Stepwise changes to an asparaginase minibinder

The target was asparaginase: MSIKIFITGGTFDKEYNELTGTLFFKDSHMSEILKLGRNKAEVDIRTLMMIDSLEMTDEDRNLIAYQCQHCAEDKIIITHGTDTMADTAALIAKTITNKTIVLTGAMIPYKFGSSDGLFNLGCAIAFVQTLPSGVYVAMNGQYFKAGTVRKNRQTGSFELIPT

The starting binder was: MLEELRERYGRVFADQLLILLRRRPSLTAASVREVMERNGKDVDVFELMSAVFDVVDSGEYKAPLEERAEELLDQ

Folding the sequences together gives this model.
């Protein structure tokens, strides 16, 4: 059974412009990363957008949900910027309950030598094949159900929402 | 599926969207709506974007510069 990978951008796919000192989007690195990890899982990759998650609108998140709902696959990974990943996860979970959907990303761009992207993708591939139907955020070796997680902006870590 | 897209939505309009996507790695609903307005189209934006994604993923569409390079190699 094939895994769908939707690419939406975020730090995972950013590159550094040495002349301007800024990060920018050029191309998806997903095929390269899967090859580096020697992936044998059957995947189908679609780029939906390449934007910073802080710039993402509700309509952009609704497009992601629409694509998840209308694809044939029931195992889906979404690469997403970490700043609003939890918001997108919660939105998708409102309408999709019969698929296993894992959002992941990176704190450090793939092109940097110290990127966490390969590790997070590997975890997401394992989680999407083993978790029950539902929407999850998977980062840094952990996973969280949609609606229960936030990014702690002071530490950069994902954690359960305080009660 | 390229010709189906062109027949359903009109060749000029469909090709404008395909060019936009190929020149930028992403296509937003806002940018698609701008092209829709300029072409007088009133269609479901997500359905349209899905059809465009399907054509791009299929590899049927070649950008004009990309198509010219392939023609030269085939000579």
């Amino acid at each position: 059974m094939s895994i769908k990978i939707f690419i939406t951008g975020g730090t995972f796919d950013k590159e550094y412009n040495e002349l301007t000192g800024t990060l920018f989007f050029k191309d998806s690195h997903m095929s390269e990363i899967l090859k580096l990890g020697r992936n044998k899982a059957e995947v189908d990759i679609r780029t939906l957008m390449m934007i910073d998650s802080l710039e993402m609108t509700d309509e952009d998140r609704n497009l992601i949900a629409y694509q998840c709902q209308h694809c044939a696959e029931d195992k889906i990974i979404i690469t997403h910027g970490t700043d609003t990943m939890a918001d997108t996860a919660a939105l998708i979970a409102k309408t999709i309950t019969n698929k296993t959907i894992v959002l992941t990303g990176a704190m450090i761009p793939y092109k940097f030598g110290s990127s966490d992207g390969l590790f997070n993708l590997g975890c997401a591939i394992a989680f999407v094949q083993t978790l029950p139907s539902g929407v999850y955020v998977a980062m840094n070796g952990q996973y969280f159900k949609a609606g229960t997680v936030r990014k702690n902006r002071q530490t950069g870590s994902f954690e359960l929402i305080p009660t | 599926m390229l010709e189906e897209l062109r027949e359903r939505y009109g060749r000029v309009f469909a090709d404008q969207l395909l060019i936009l996507l190929r020149r930028r790695p992403s296509l937003t609903a806002a940018s698609v709506r701008e092209v829709m307005e300029r072409n007088g189209k009133d269609v479901d934006v997500f359905e349209l974007m899905s059809a465009v994604f399907d054509v791009v993923d299929s590899g049927e569409y070649k950008a004009p510069l990309e198509e010219r390079a392939e023609e030269l190699l085939d000579q």

All structures and outcomes here are computed predictions that have not been tested by experiment.

The first step, F46R+F53M, appeared to impair predicted binding severely. The binder's F46 had rested against target E59, N62, L63 and Y66, and its F53 against target R46, L48 and Q67. With both rings gone from helix 4, no reliable complex emerged. Lost aromatic packing was the likely cause, though neither replacement could be blamed alone. The start remained the template, the design on which the next step was built.

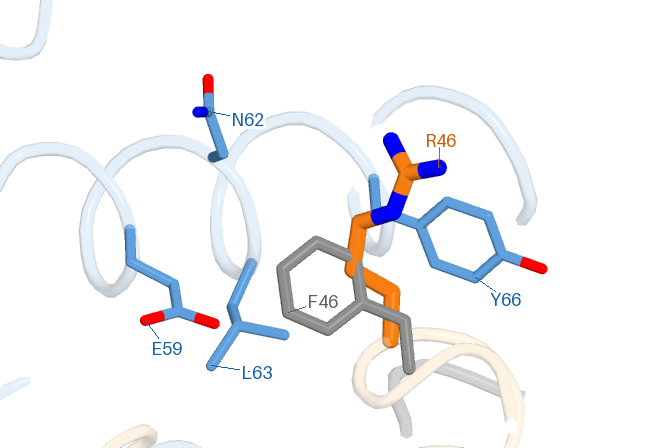
F46R beside target E59, N62, L63 and Y66, with the old side chain gray, the new one orange and target residues blue. Each close-up shows one of several predicted models, with close polar atoms joined by dashes; the text counts only contacts that most of the models share.

The verdict on P25Y was greatly reduced predicted binding. The binder's loop proline had leaned on target M50, and the tyrosine variant could not be placed with confidence. Perhaps the loop had no room for a large ring.

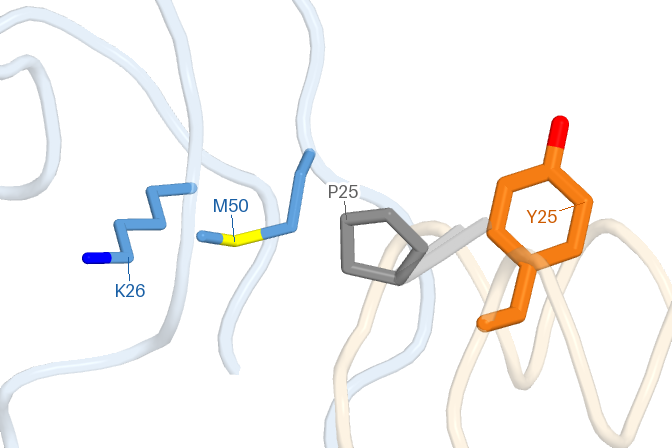
P25Y laid onto the earlier pose, with target K26 and M50.

Introducing D57N into the binder sharply lowered its predicted affinity. D57, in helix 4, had formed a salt bridge with target R46, and the variant had no dependable pose. Asparagine is similar in size but neutral, which suggested that the charge mattered.

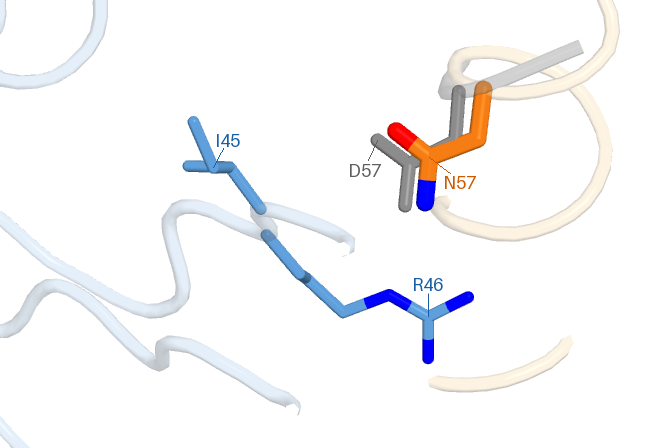
D57N laid onto the earlier pose, with target I45 and R46.

P25G amounted to a predicted improvement and became the template. Glycine gave up the packing against target M50 and only grazed target T47, but binder L27 gained a backbone-to-backbone hydrogen bond with target L48. A more flexible loop may have let the two main chains meet.

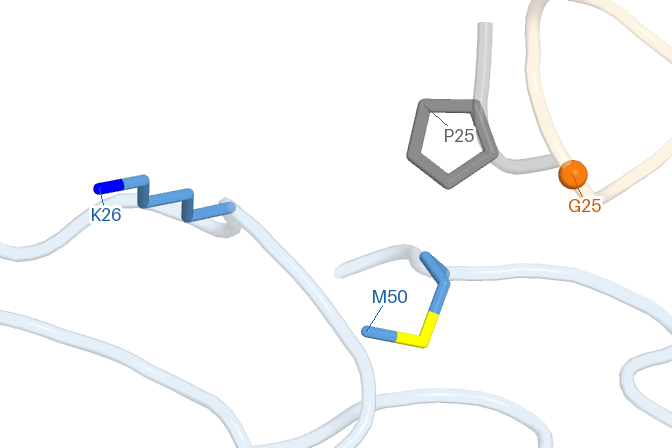
P25G with target K26 and M50.

A29V appeared to improve modelled binding and was carried forward. In helix 3, alanine had touched target E59, whereas valine also reached target L63, plausibly burying more nonpolar surface. Nearby, binder S26 gained contact with target M50, while binder L27 lost its backbone bond.

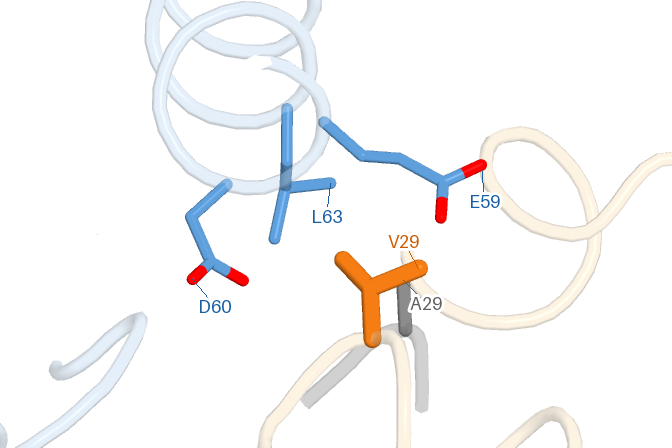
A29V with target E59, D60 and L63.

For S50T, the verdict was essentially unchanged predicted binding, so the template kept serine. Both side chains carry a hydroxyl, and both hydrogen-bonded from helix 4 to target Q67. The extra methyl seemed tolerated without adding anything.

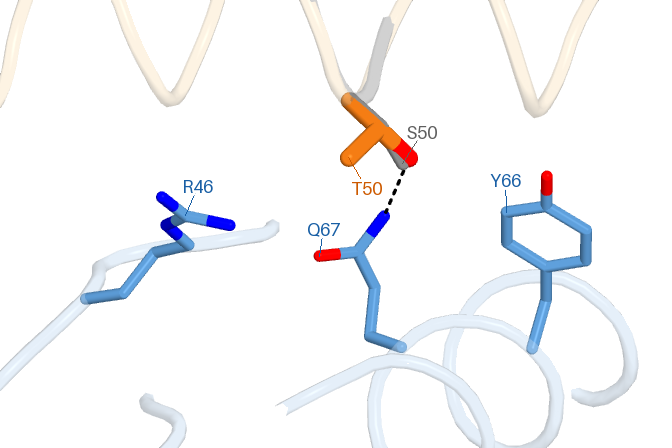
S50T with target R46, Y66 and Q67.

Introducing L21Y+V45Q raised the binder's predicted affinity, and both replacements entered the template. Position 21, in helix 2, had no consistent target contact before or after. In helix 4, V45 had brushed target E59, and glutamine made no lasting contact. The contacts did not explain the gain, and neither replacement was tried alone.

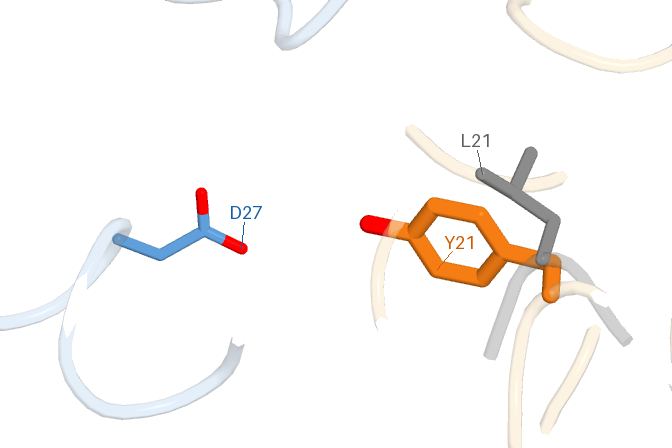
L21Y with target D27.

E66S came out as a neutral change in the prediction and was not kept. Neither side chain at this helix 5 position engaged the target consistently, so removing the charge presumably made little difference to the interface.

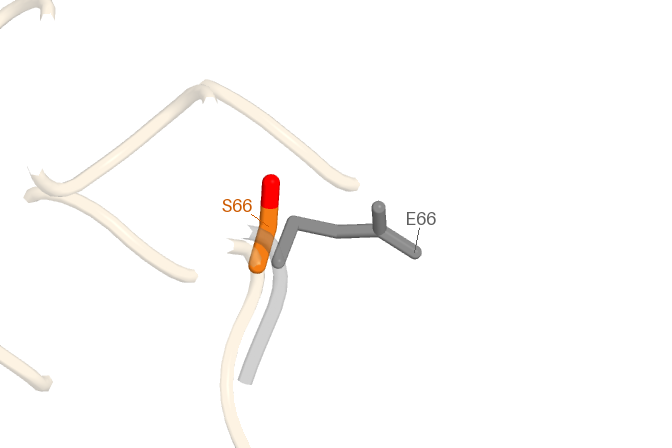
E66S, with no target residue close enough to draw.

F46D appeared to weaken predicted binding drastically. The template's phenylalanine had lain against target N62, L63 and Y66, whereas aspartate held no stable contact and the binder took a different pose. A short, charged side chain was probably a poor match for a surface built around leucine and tyrosine.

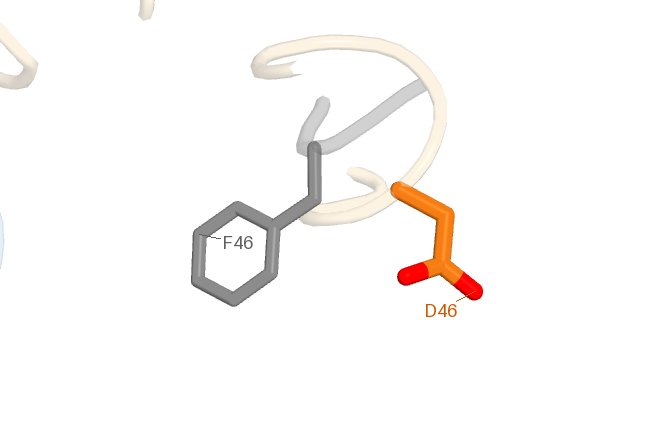
F46D with the old binder laid onto the new pose and no target residue close enough to draw.

The verdict on S50L was much poorer predicted binding, with no trustworthy pose. Leucine could not make the hydrogen bond to target Q67 that serine and threonine had both supplied. The missing hydroxyl, the extra bulk or both may have been responsible.

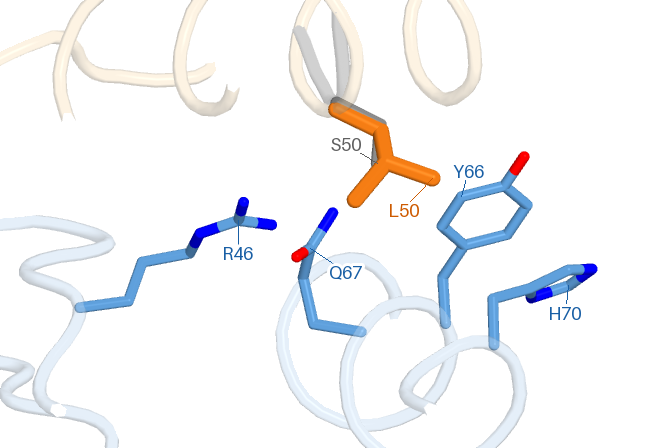
S50L laid onto the earlier pose, with target R46, Y66, Q67 and H70.

Introducing D57N into the updated template again cut predicted affinity steeply. Aspartate had made its salt bridge with target R46 despite lying near the like-charged target D44. Asparagine instead rested against R46 and hydrogen-bonded to the backbone of target T47, while binder V29 gained a backbone hydrogen bond to target D60. These contacts apparently could not make up for the lost charge pair.

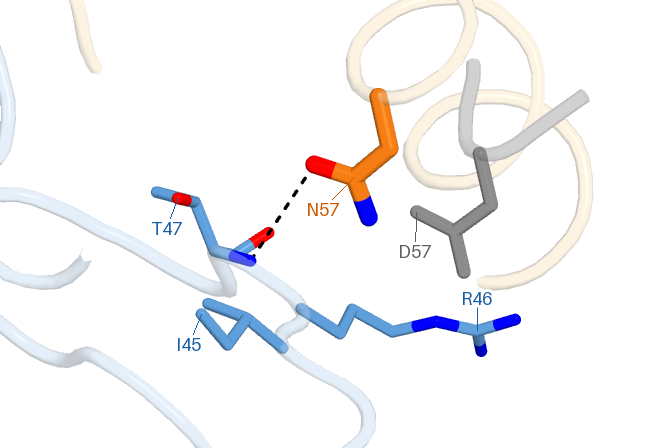
D57N with target I45, R46 and T47.

S26G was a predicted improvement and joined the template. Serine had sat against target M49 and M50, while glycine only skimmed target L48 and M49. Around it, binder Y21 gained a hydrogen bond to the backbone of target T47, and binder L27 recovered its backbone bond with target L48. Binder V29 traded its packing against target L63 for a backbone hydrogen bond to target D60. As at position 25, glycine may have let the loop settle into a better fit.

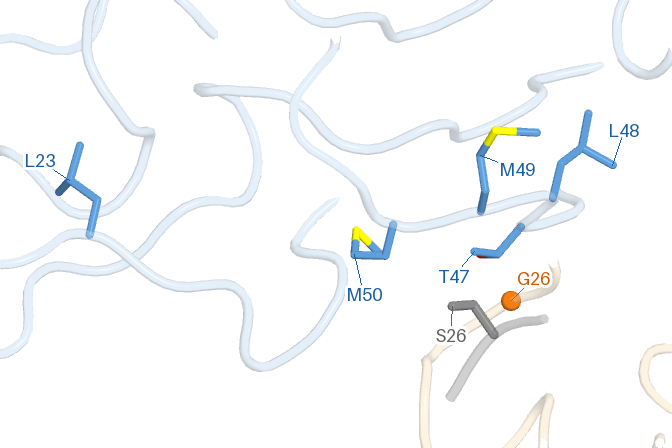
S26G with target L23, T47, L48, M49 and M50.

T28I+D57I appeared to damage predicted binding badly, leaving no credible complex. The binder's loop residue T28 had touched target I51, and its D57 had both packed against target R46 and paired with its charge. Losing that salt bridge fitted the D57N results, but the effect of T28I could not be separated out.

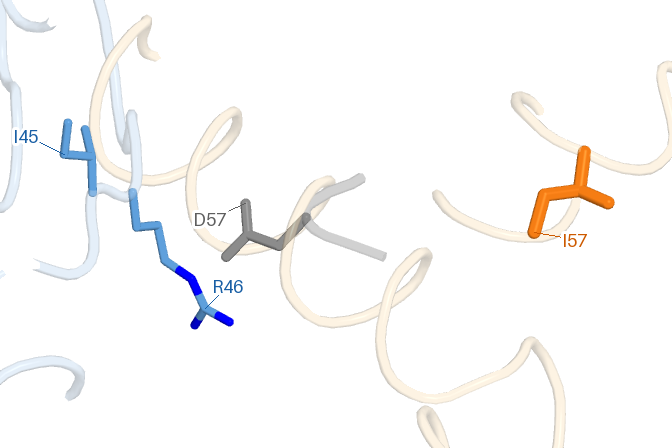
D57I laid onto the earlier pose, with target I45 and R46.

The verdict on F53Y was about the same predicted binding, and phenylalanine stayed. Tyrosine preserved the ring's contacts with target R46, L48, L63 and Q67 and added a hydrogen bond to the backbone of L48. That bond may only have repaid the cost of taking a hydroxyl out of water.

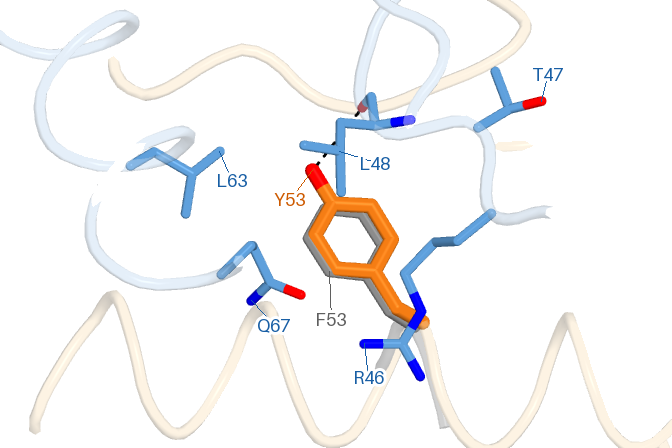
F53Y with target R46, T47, L48, L63 and Q67.

Introducing R33V left predicted affinity roughly where it was, and the template kept arginine. R33, in helix 3, had formed a salt bridge with target E59, while valine had no regular contact. Binder D57 also ceased to sit close to target D44. Either this bridge contributed little, or reduced repulsion offset its loss.

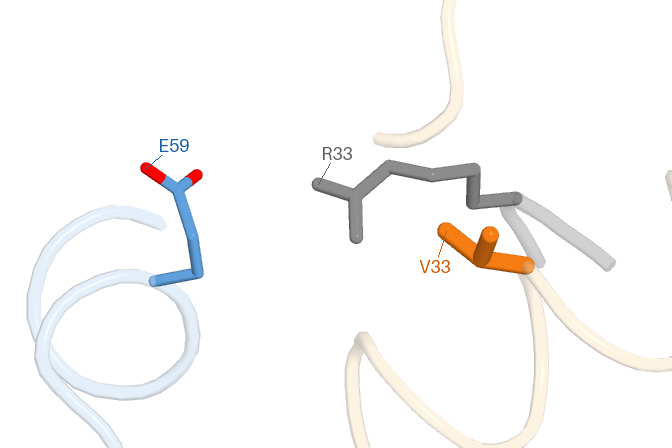
R33V with target E59.

E47I amounted to a large predicted setback, with no reliable placement of the binder. This helix 4 glutamate had made only glancing contact with target Y66, so the contacts did not account for the size of the loss.

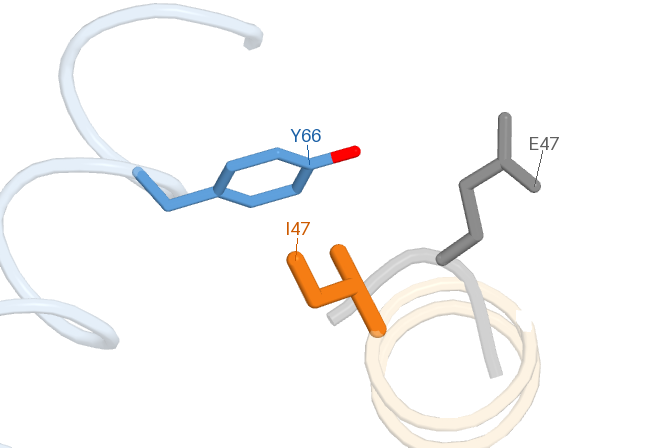
E47I laid onto the earlier pose, with target Y66.

L27M appeared to have no real effect on predicted binding and was not adopted. Methionine kept the loop's hydrogen bond with target L48. That bond joined two backbones, which probably explained why a similar side chain served equally well.

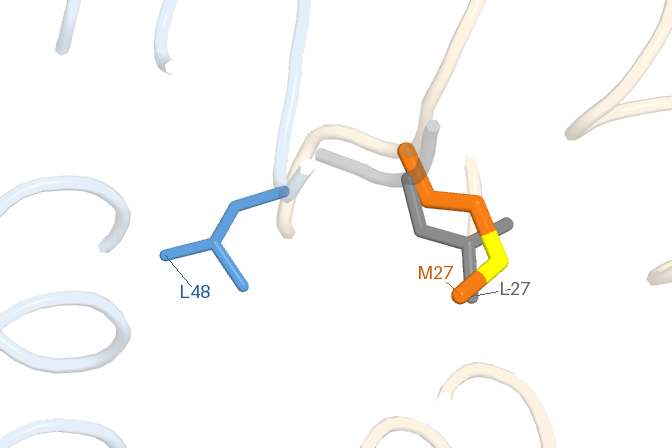
L27M with target L48.

The verdict on T28M+F53Q was far weaker predicted binding, without a convincing pose. Binder T28 had met target I51, and binder F53 had nestled among target R46, L48, L63 and Q67. Since tyrosine had been tolerated at position 53, losing the ring was a plausible cause, although T28M may have contributed.

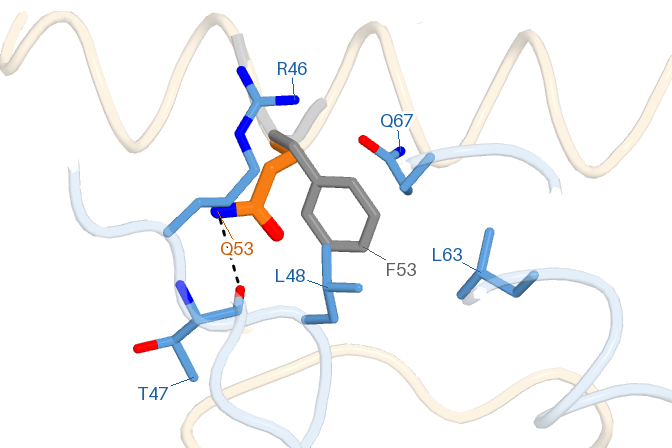
F53Q with target R46, T47, L48, L63 and Q67.

The best design carried L21Y+P25G+S26G+A29V+V45Q and was predicted to bind far better than the start: MLEELRERYGRVFADQLLILYRRRGGLTVASVREVMERNGKDVDQFELMSAVFDVVDSGEYKAPLEERAEELLDQ

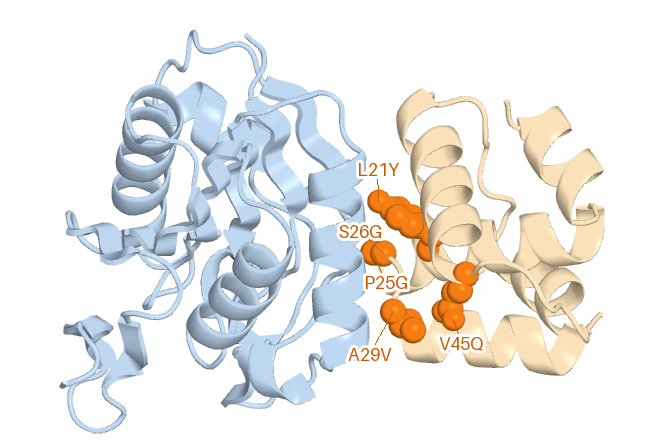
The final complex, with the target pale blue, the binder pale orange and side chains that differ from the start as orange spheres.

Against this target, the predictions favored a binder anchored by helix 4. Its F46 covered target N62, L63 and Y66, and phenylalanine or tyrosine at position 53 lay among target R46, L48, L63 and Q67. Binder position 50 suited a small hydroxyl side chain facing target Q67, and position 57 a negative charge facing target R46. Binder D54 also paired with that arginine, and binder M49 touched target L63, but neither was varied.

Elsewhere in the binder, the predictions favored glycine at 25 and 26, with the backbone of position 27 bonded to target L48, along with valine at 29 and the Y21 and Q45 pair. Binder positions 27, 33 and 66 tolerated the replacements tried. The changes to avoid were a bulky ring at 25, aspartate at 46, isoleucine at 47, leucine at 50 and loss of the charge at 57. Replacing T28, putting arginine at 46 or removing the ring at 53 also looked risky, though each was seen only alongside another replacement.